# Substitutions in a minibinder against a Lepeophtheirus salmonis death domain

The target was the death domain-containing protein from Lepeophtheirus salmonis.

Target sequence: MNEFNVEDLCLELTKKCVSWRRLGTMCDFSYACLDRLYGDCDNDDAIMIHKILVRWILCRDKEATYFALKKILEELGQDASIVFESWMSRNLALT

Starting binder: SLAEEAQEKLFEIAAEDISLKEKKKKAKKLVKEIKKSGYEKLGKEIAAEASIAFQRIKLKEAAQ

Folding the sequences together gives this model.
Amino acid sequence: MNEFNVEDLCLELTKKCVSWRRLGTMCDFSYACLDRLYGDCDNDDAIMIHKILVRWILCRDKEATYFALKKILEELGQDASIVFESWMSRNLALT
Amino acid sequence: SLAEEAQEKLFEIAAEDISLKEKKKKAKKLVKEIKKSGYEKLGKEIAAEASIAFQRIKLKEAAQ
């Protein structure tokens, strides 16, 4: 357990009951794409959120930034500073 | 703005032709300098930005 990774972020979002449908829509994935992707996740919302985040990072490349994700989370009704601080406190390799 | 300058410095670190380990070391120093200057929240945000940027590098390498 050394550094932040996408897996730790997805677990935190799942714990805060973030809807993967809303997250995926805010990440500009179509309903058809999201439904197809969820078919491979065995009803595991954490796996689904992880797949959305990985695809978003790869698809948006340099536009997939912390500030872009903060904006998405705030539109979903989440306090992004709490989400990121809670997540980072478990993986403080930089402190 | 200050946030844009810090983000730009981070992206310059991410683009350097050095190891990921060295990029992380430089990012730690940048974050420490930001926090020491009194910008605690910005420092935390740049640390989160660095984590996403470095995860992107890893994901792109794994996809190739």

All structures and binding outcomes described here were computed, and none was measured.

## The central face of helix 3 and its neighbours

The first mutant changed binder alanine 48 to tyrosine, arginine 56 to glutamate and lysine 58 to arginine, and ranked far worse than its parent, the starting design. It could not be placed reliably on the target. In the parent, Ala48 lay against target Tyr66 and Met88, and Arg56 hydrogen-bonded to the target backbone at Asp61 and Ala64, so crowding and charge reversal were both plausible causes.

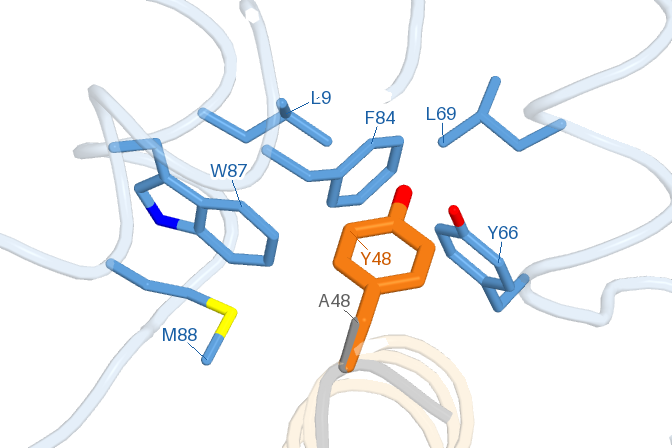
Alanine 48 to tyrosine, laid onto the parent's pose near target Tyr66 and Met88, with the old side chain gray, the new one orange and target residues blue. Each close-up shows one of several predicted models, with close polar atoms joined by dashes; a bond that most other predictions lack is treated as absent in the text.

Changing lysine 24 to asparagine and glutamate 45 to valine gave a large predicted loss. Position 24, on helix 2, lost its salt bridge to target Glu3. Val45 still touched target Tyr66 and Phe67, but could not replace the glutamate's hydrogen bond to Tyr66 or salt bridge to target Lys70.

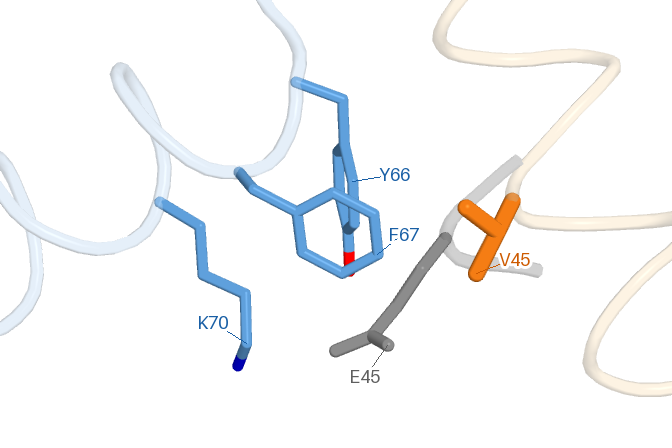
Glutamate 45 to valine, beside target Tyr66, Phe67 and Lys70.

A mutant combining lysine 24 to tyrosine, serine 51 to isoleucine and isoleucine 52 to methionine ranked higher and became the parent. The pose shifted: Ile51 met target Met88, Asn91 and Leu92, while Met52 reached beyond target Tyr66 to Thr65, Leu69, Trp87 and Met88. Tyr24 touched target Thr95. Greater hydrophobic burial probably outweighed the lost salt bridges to target Glu3 and Glu85.

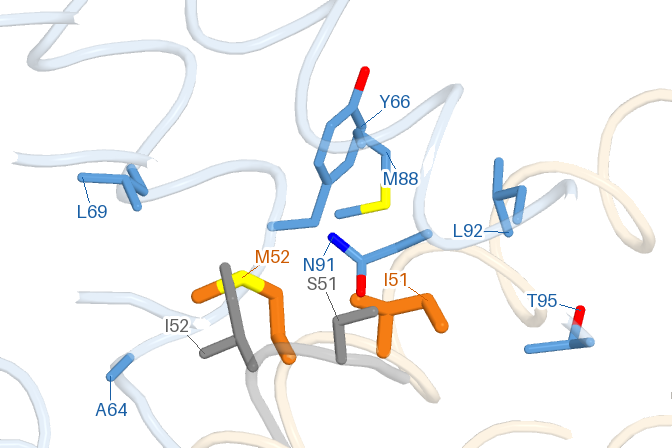
Isoleucine 52 to methionine and serine 51 to isoleucine, among target Tyr66, Leu69, Met88 and Leu92.

Alanine 47 to tryptophan with glutamine 55 to methionine was expected to reduce affinity sharply. Trp47 gained contact with target Asn91 and Leu92, but Met55 lost the glutamine's hydrogen bonds to the target backbone at Phe4 and Val6. Binder positions 52 and 55 also both left target Trp87.

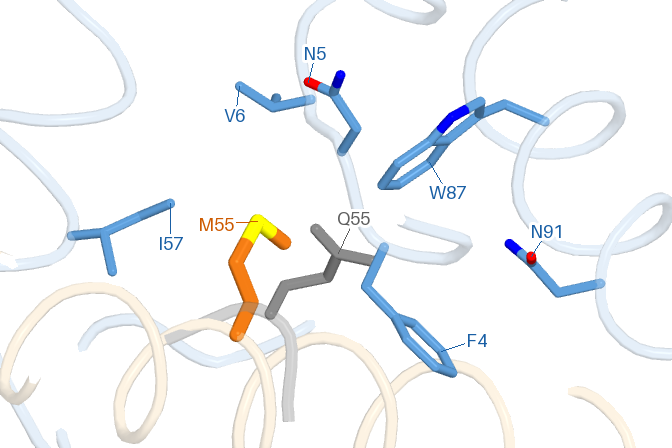
Glutamine 55 to methionine, near target Phe4, Val6, Ile57 and Trp87.

Alanine 3 to tyrosine with glutamine 55 to isoleucine was predicted to be helpful, and both were carried forward. Tyr3 gave helix 1 a new contact with target Phe67. Ile55 also gave up the backbone hydrogen bonds, yet fitted against target Phe4, Asn5, Val6 and Trp87, suggesting that those bonds were dispensable given suitable packing. Binder Ile51 and Phe54 now touched target Phe4 too.

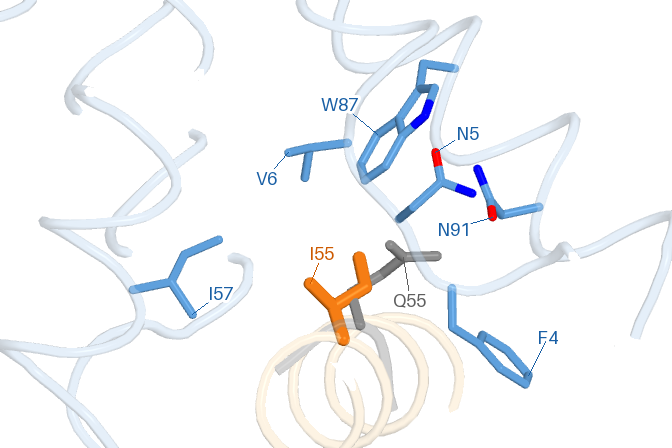
Glutamine 55 to isoleucine, near target Phe4, Asn5, Val6 and Trp87.

## Around the target's chain ends

Together, lysine 36 to glutamate, phenylalanine 54 to leucine and alanine 63 to leucine were predicted to be harmless but no improvement, so the parent was kept. Position 36 made no lasting target contact, and Leu54 preserved the phenylalanine's contact with target Phe4. Leu63 reached target Leu58 without evident benefit.

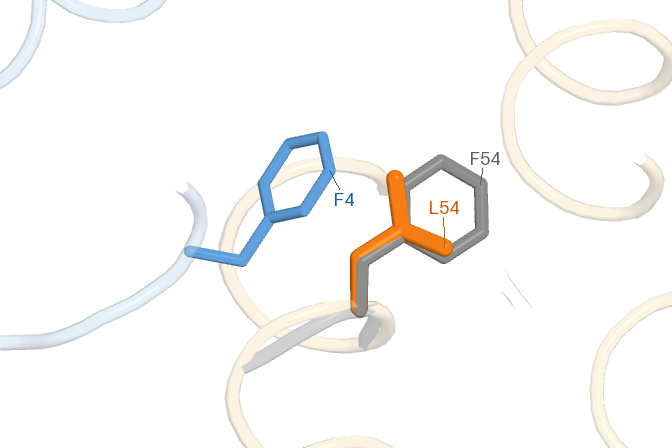
Phenylalanine 54 to leucine, beside target Phe4.

With glutamate 45 to aspartate and isoleucine 51 to threonine, the binder ranked lower. Asp45 stayed against target Phe67. Thr51 retained target Phe4 and Met88 and hydrogen-bonded to the backbone of target Ala93, but lost Asn91 and Thr95. A smaller, polar side chain may have suited this largely hydrophobic patch less well.

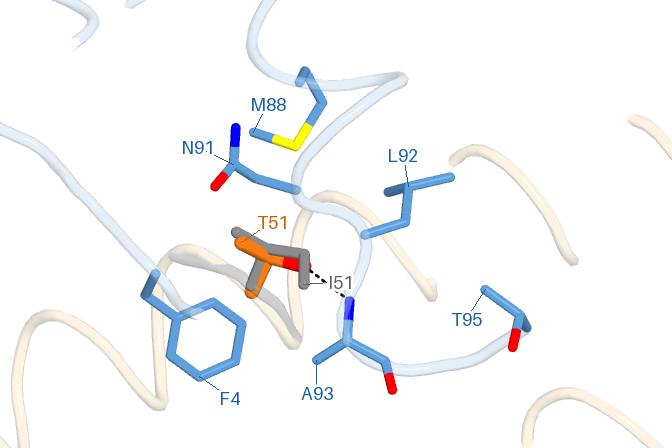
Isoleucine 51 to threonine, among target Phe4, Met88, Asn91 and Ala93.

A predicted loss followed from leucine 20 to isoleucine, glutamate 45 to alanine and lysine 58 to methionine. Ala45 still met target Phe67, but Ile20 lost the leucine's contact with target Phe4. Met58 remained against Phe4 while lacking the amino group that had bonded to the target backbone at Met1 and Glu3.

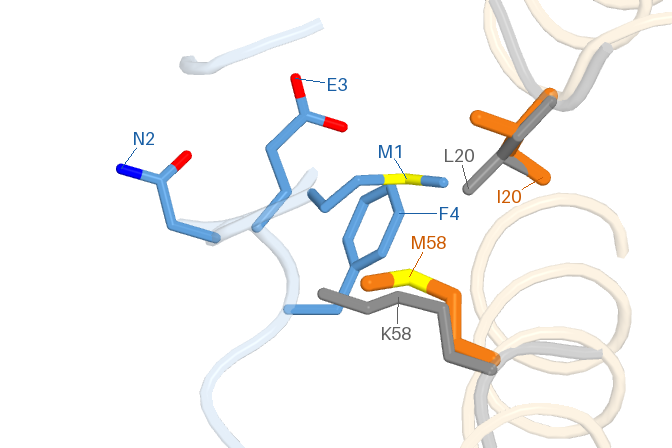
Lysine 58 to methionine and leucine 20 to isoleucine, near target Met1, Glu3 and Phe4.

The mutant carrying lysine 21 to glutamate, phenylalanine 54 to leucine and isoleucine 57 to threonine ranked better and replaced the parent. Glu21 touched target Met1, where lysine had made no stable contact, and binder Arg56 gained target Lys62. Leu54 stayed against target Phe4, and Thr57 remained off the interface. Leu54 had already appeared in a neutral mutant, making Glu21 a plausible contributor, although no substitution was isolated.

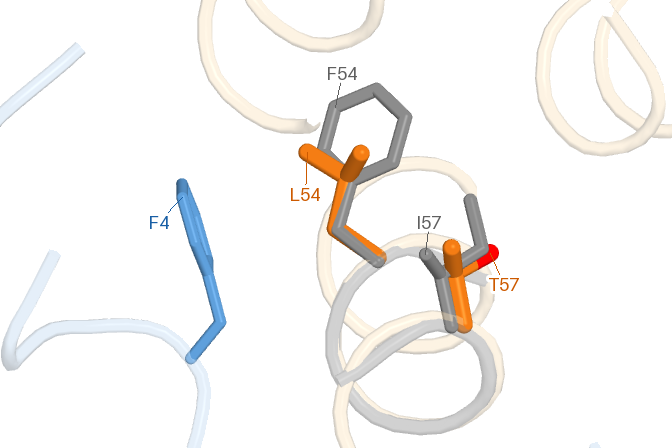
Phenylalanine 54 to leucine and isoleucine 57 to threonine, with target Phe4.

Isoleucine 51 to proline with leucine 59 to alanine was predicted to be very harmful. Pro51 lost target Phe4 and Asn91 and, lacking a backbone amide hydrogen, probably disturbed helix 3. Leu59 had covered target Val54, Ile57 and Leu58, whereas the short alanine reached only Leu58.

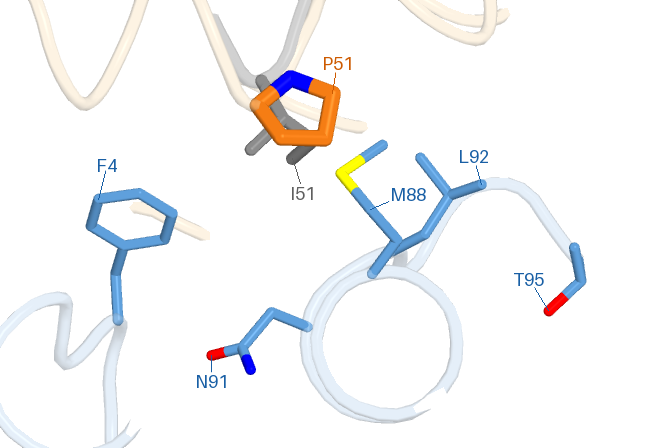
Isoleucine 51 to proline, among target Phe4, Met88, Asn91 and Leu92.

Changing tyrosine 3 to isoleucine, leucine 20 to valine and lysine 58 to arginine ranked the binder far lower. Ile3 no longer reached target Phe67, and Val20 lost target Met1 and Phe4. Arg58 kept the hydrogen bond to the backbone of target Glu3 but not to Met1, so conserving charge did not conserve every interaction.

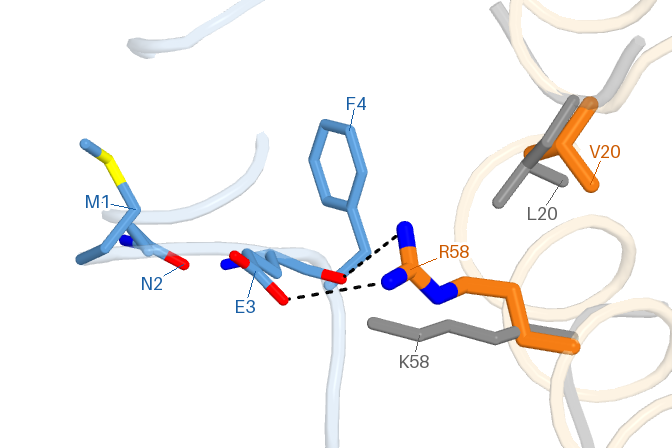
Lysine 58 to arginine and leucine 20 to valine, near target Met1, Glu3 and Phe4.

Glutamate 49 to glutamine, isoleucine 51 to valine and lysine 58 to phenylalanine produced a steep predicted loss. Gln49 bonded to the backbone of target Tyr66 but no longer to that of Phe67, perhaps because an amide accepts hydrogen bonds less readily than a carboxylate. Val51 lost target Phe4, as did binder Leu20 and Tyr24, and Phe58 kept none of the lysine's contacts.

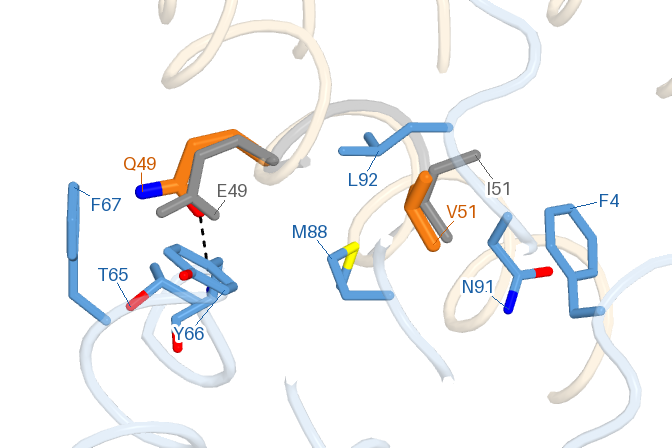
Isoleucine 51 to valine and glutamate 49 to glutamine, with target Phe4, Tyr66, Phe67 and Met88.

## The target's Asp61 loop and adjoining helices

Glutamate 21 to tyrosine, arginine 56 to glutamate and leucine 59 to tryptophan were together expected to reduce affinity greatly. No dependable complex emerged, so the cause could only be inferred. In the parent's pose, Glu56 would bring a negative charge towards target Asp61, and Trp59 might crowd the target helix around Val54.

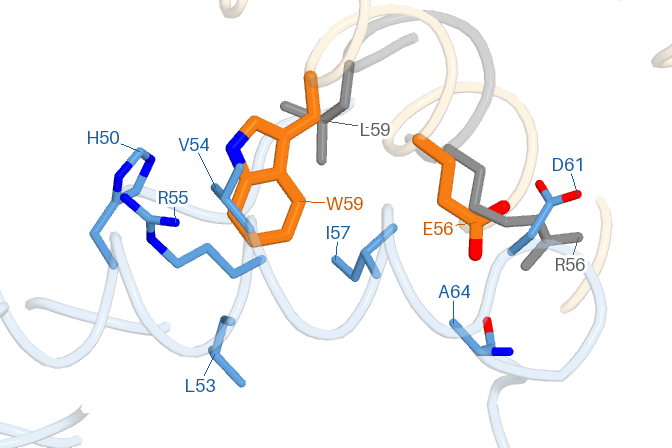
Arginine 56 to glutamate and leucine 59 to tryptophan, laid onto the parent's pose near target Val54, Ile57 and Asp61.

Tyrosine 24 to tryptophan with isoleucine 51 to tryptophan ranked worse. Both rings made broad contact, with Trp24 newly reaching target Met1, Glu3 and Leu92, and Trp51 reaching target Trp87 and bonding to the Glu3 backbone. However, binder Ala48 and Met52 lost target Met88, suggesting that the added bulk disrupted neighbouring packing.

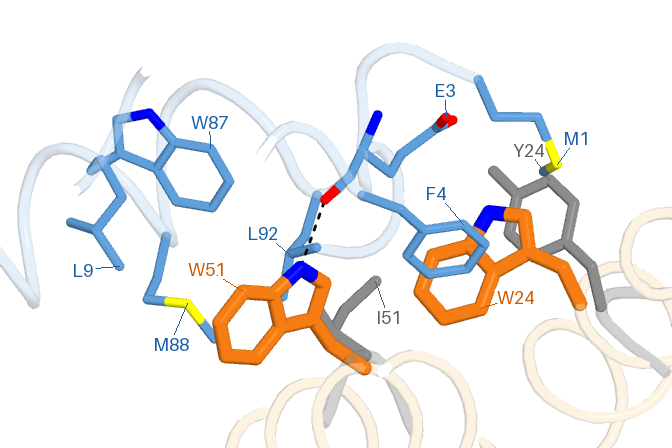
Isoleucine 51 to tryptophan and tyrosine 24 to tryptophan, among target Glu3, Phe4, Trp87 and Met88.

A mutant with phenylalanine 11 to aspartate, isoleucine 51 to tryptophan and arginine 56 to isoleucine ranked far lower. Its position on the target was uncertain. In the parent, Phe11 and Arg56 both lay against target Lys62, and an isoleucine side chain could not supply the arginine's hydrogen bonds to that loop.

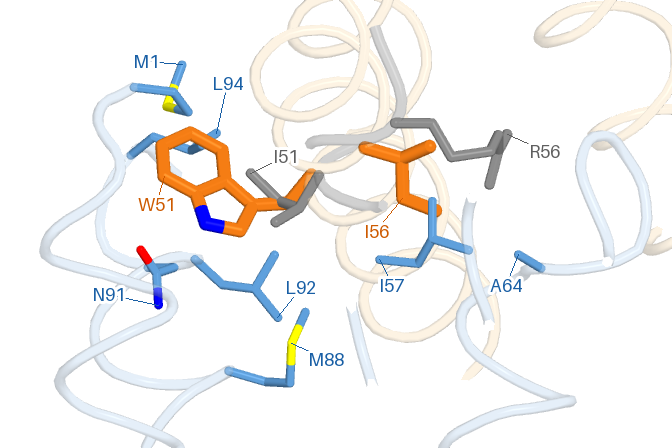
Isoleucine 51 to tryptophan and arginine 56 to isoleucine, with target Ile57, Ala64, Met88 and Leu92.

Phenylalanine 11 to asparagine, alanine 47 to valine and arginine 56 to glutamate were predicted to be strongly harmful. Again the binding mode was unresolved. Ala47 had only grazed target Leu92, so the changes facing the target loop, at binder positions 11 and 56, seemed the likelier causes.

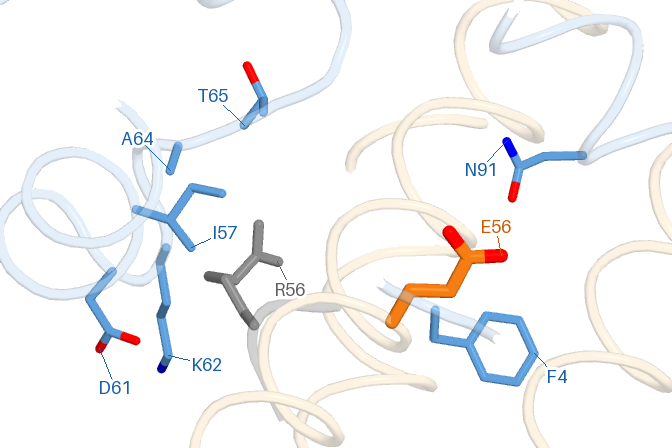
Arginine 56 to glutamate, laid onto the parent's pose near target Asp61, Lys62 and Ala64.

Combining tyrosine 3 to phenylalanine, methionine 52 to leucine and arginine 56 to glutamate brought a large predicted loss. Phe3 retained target Phe67, but Leu52 kept only target Tyr66, losing Thr65, Leu69 and Met88. Glu56 lost the backbone hydrogen bonds and sat close to target Asp61, consistent with charge repulsion.

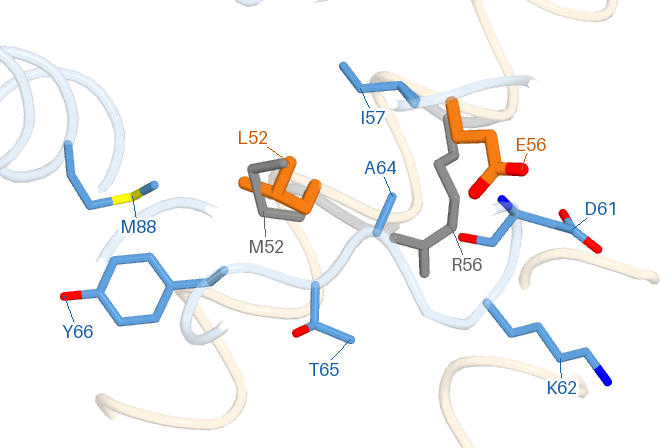
Arginine 56 to glutamate and methionine 52 to leucine, with target Asp61, Ala64, Tyr66 and Met88.

After glutamate 21 to aspartate, glutamate 49 to leucine and lysine 60 to phenylalanine, the binder ranked much worse. Its contacts could not be assigned with confidence. The hydrophobic replacements would have removed the hydrogen bonds from Glu49 to the target backbone at Tyr66 and Phe67, and the salt bridge from Lys60 to target Asp61.

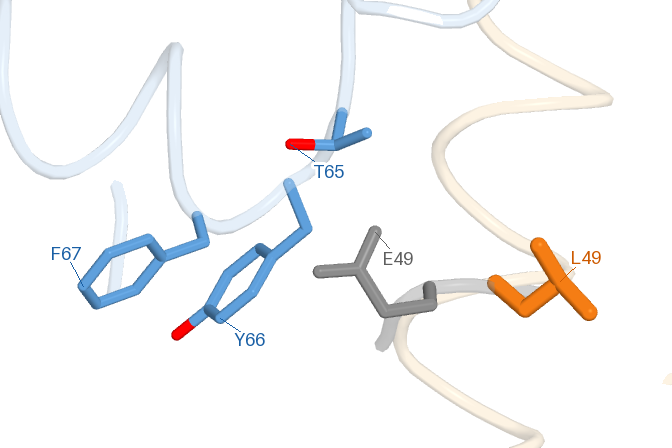
Glutamate 49 to leucine, beside target Thr65, Tyr66 and Phe67.

Tyrosine 24 to lysine, methionine 52 to phenylalanine and isoleucine 55 to glutamine were expected to reduce affinity substantially. Lys24 restored the salt bridge to target Glu3, and Phe52 added target Phe84 to the methionine's contacts. These gains apparently did not offset the losses: Gln55 left target Asn5 and Trp87, and binder positions 20, 24 and 54 all left target Phe4.

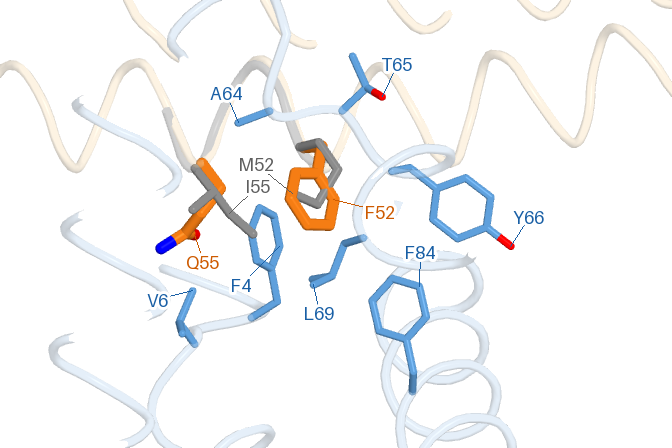
Methionine 52 to phenylalanine and isoleucine 55 to glutamine, with target Phe4, Val6, Tyr66 and Phe84.

## The whole interface

The best design carried Tyr3, Glu21, Tyr24, Ile51, Met52, Leu54, Ile55 and Thr57. It ranked far higher than the starting binder, and its interface was predicted with confidence.

Final binder: SLYEEAQEKLFEIAAEDISLEEKYKKAKKLVKEIKKSGYEKLGKEIAAEAIMALIRTKLKEAAQ

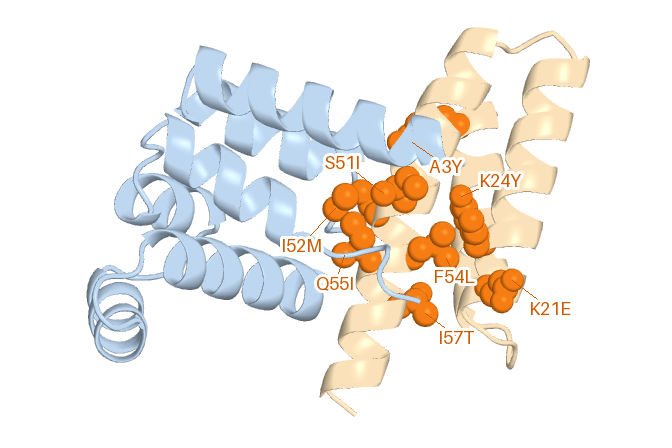
The final complex, with the target pale blue, the binder pale orange and side chains that differ from the start shown as orange spheres.

The predictions favored a helix 3 with a hydrophobic face of moderately sized side chains: Ile51 between target Phe4 and Met88, flexible Met52 against target Tyr66 and Leu69, Ile55 against target Val6 and Trp87, and Leu59 over target Val54, Ile57 and Leu58. Small Ala48 completed this face. Binder Leu20, Tyr24 and Leu54 helped enclose target Phe4, while Glu21 met target Met1 and an aromatic ring at position 3 reached target Phe67.

Around this core, the predictions favored charged side chains that bonded to the target backbone: Glu49 to Tyr66 and Phe67, Arg56 to Asp61 and Ala64, and Lys58 to Met1 and Glu3. Binder Lys60 added a salt bridge to target Asp61. Every mutant that replaced binder Glu45, Glu49, Arg56 or Lys58 ranked lower, although contacts only partly explained this for Glu45.

The predictions disfavored an acidic residue at binder position 56, proline, tryptophan or smaller side chains in place of Ile51, and changes that uncovered target Phe4. Because substitutions were always tested in groups, these preferences for individual positions remained inferences.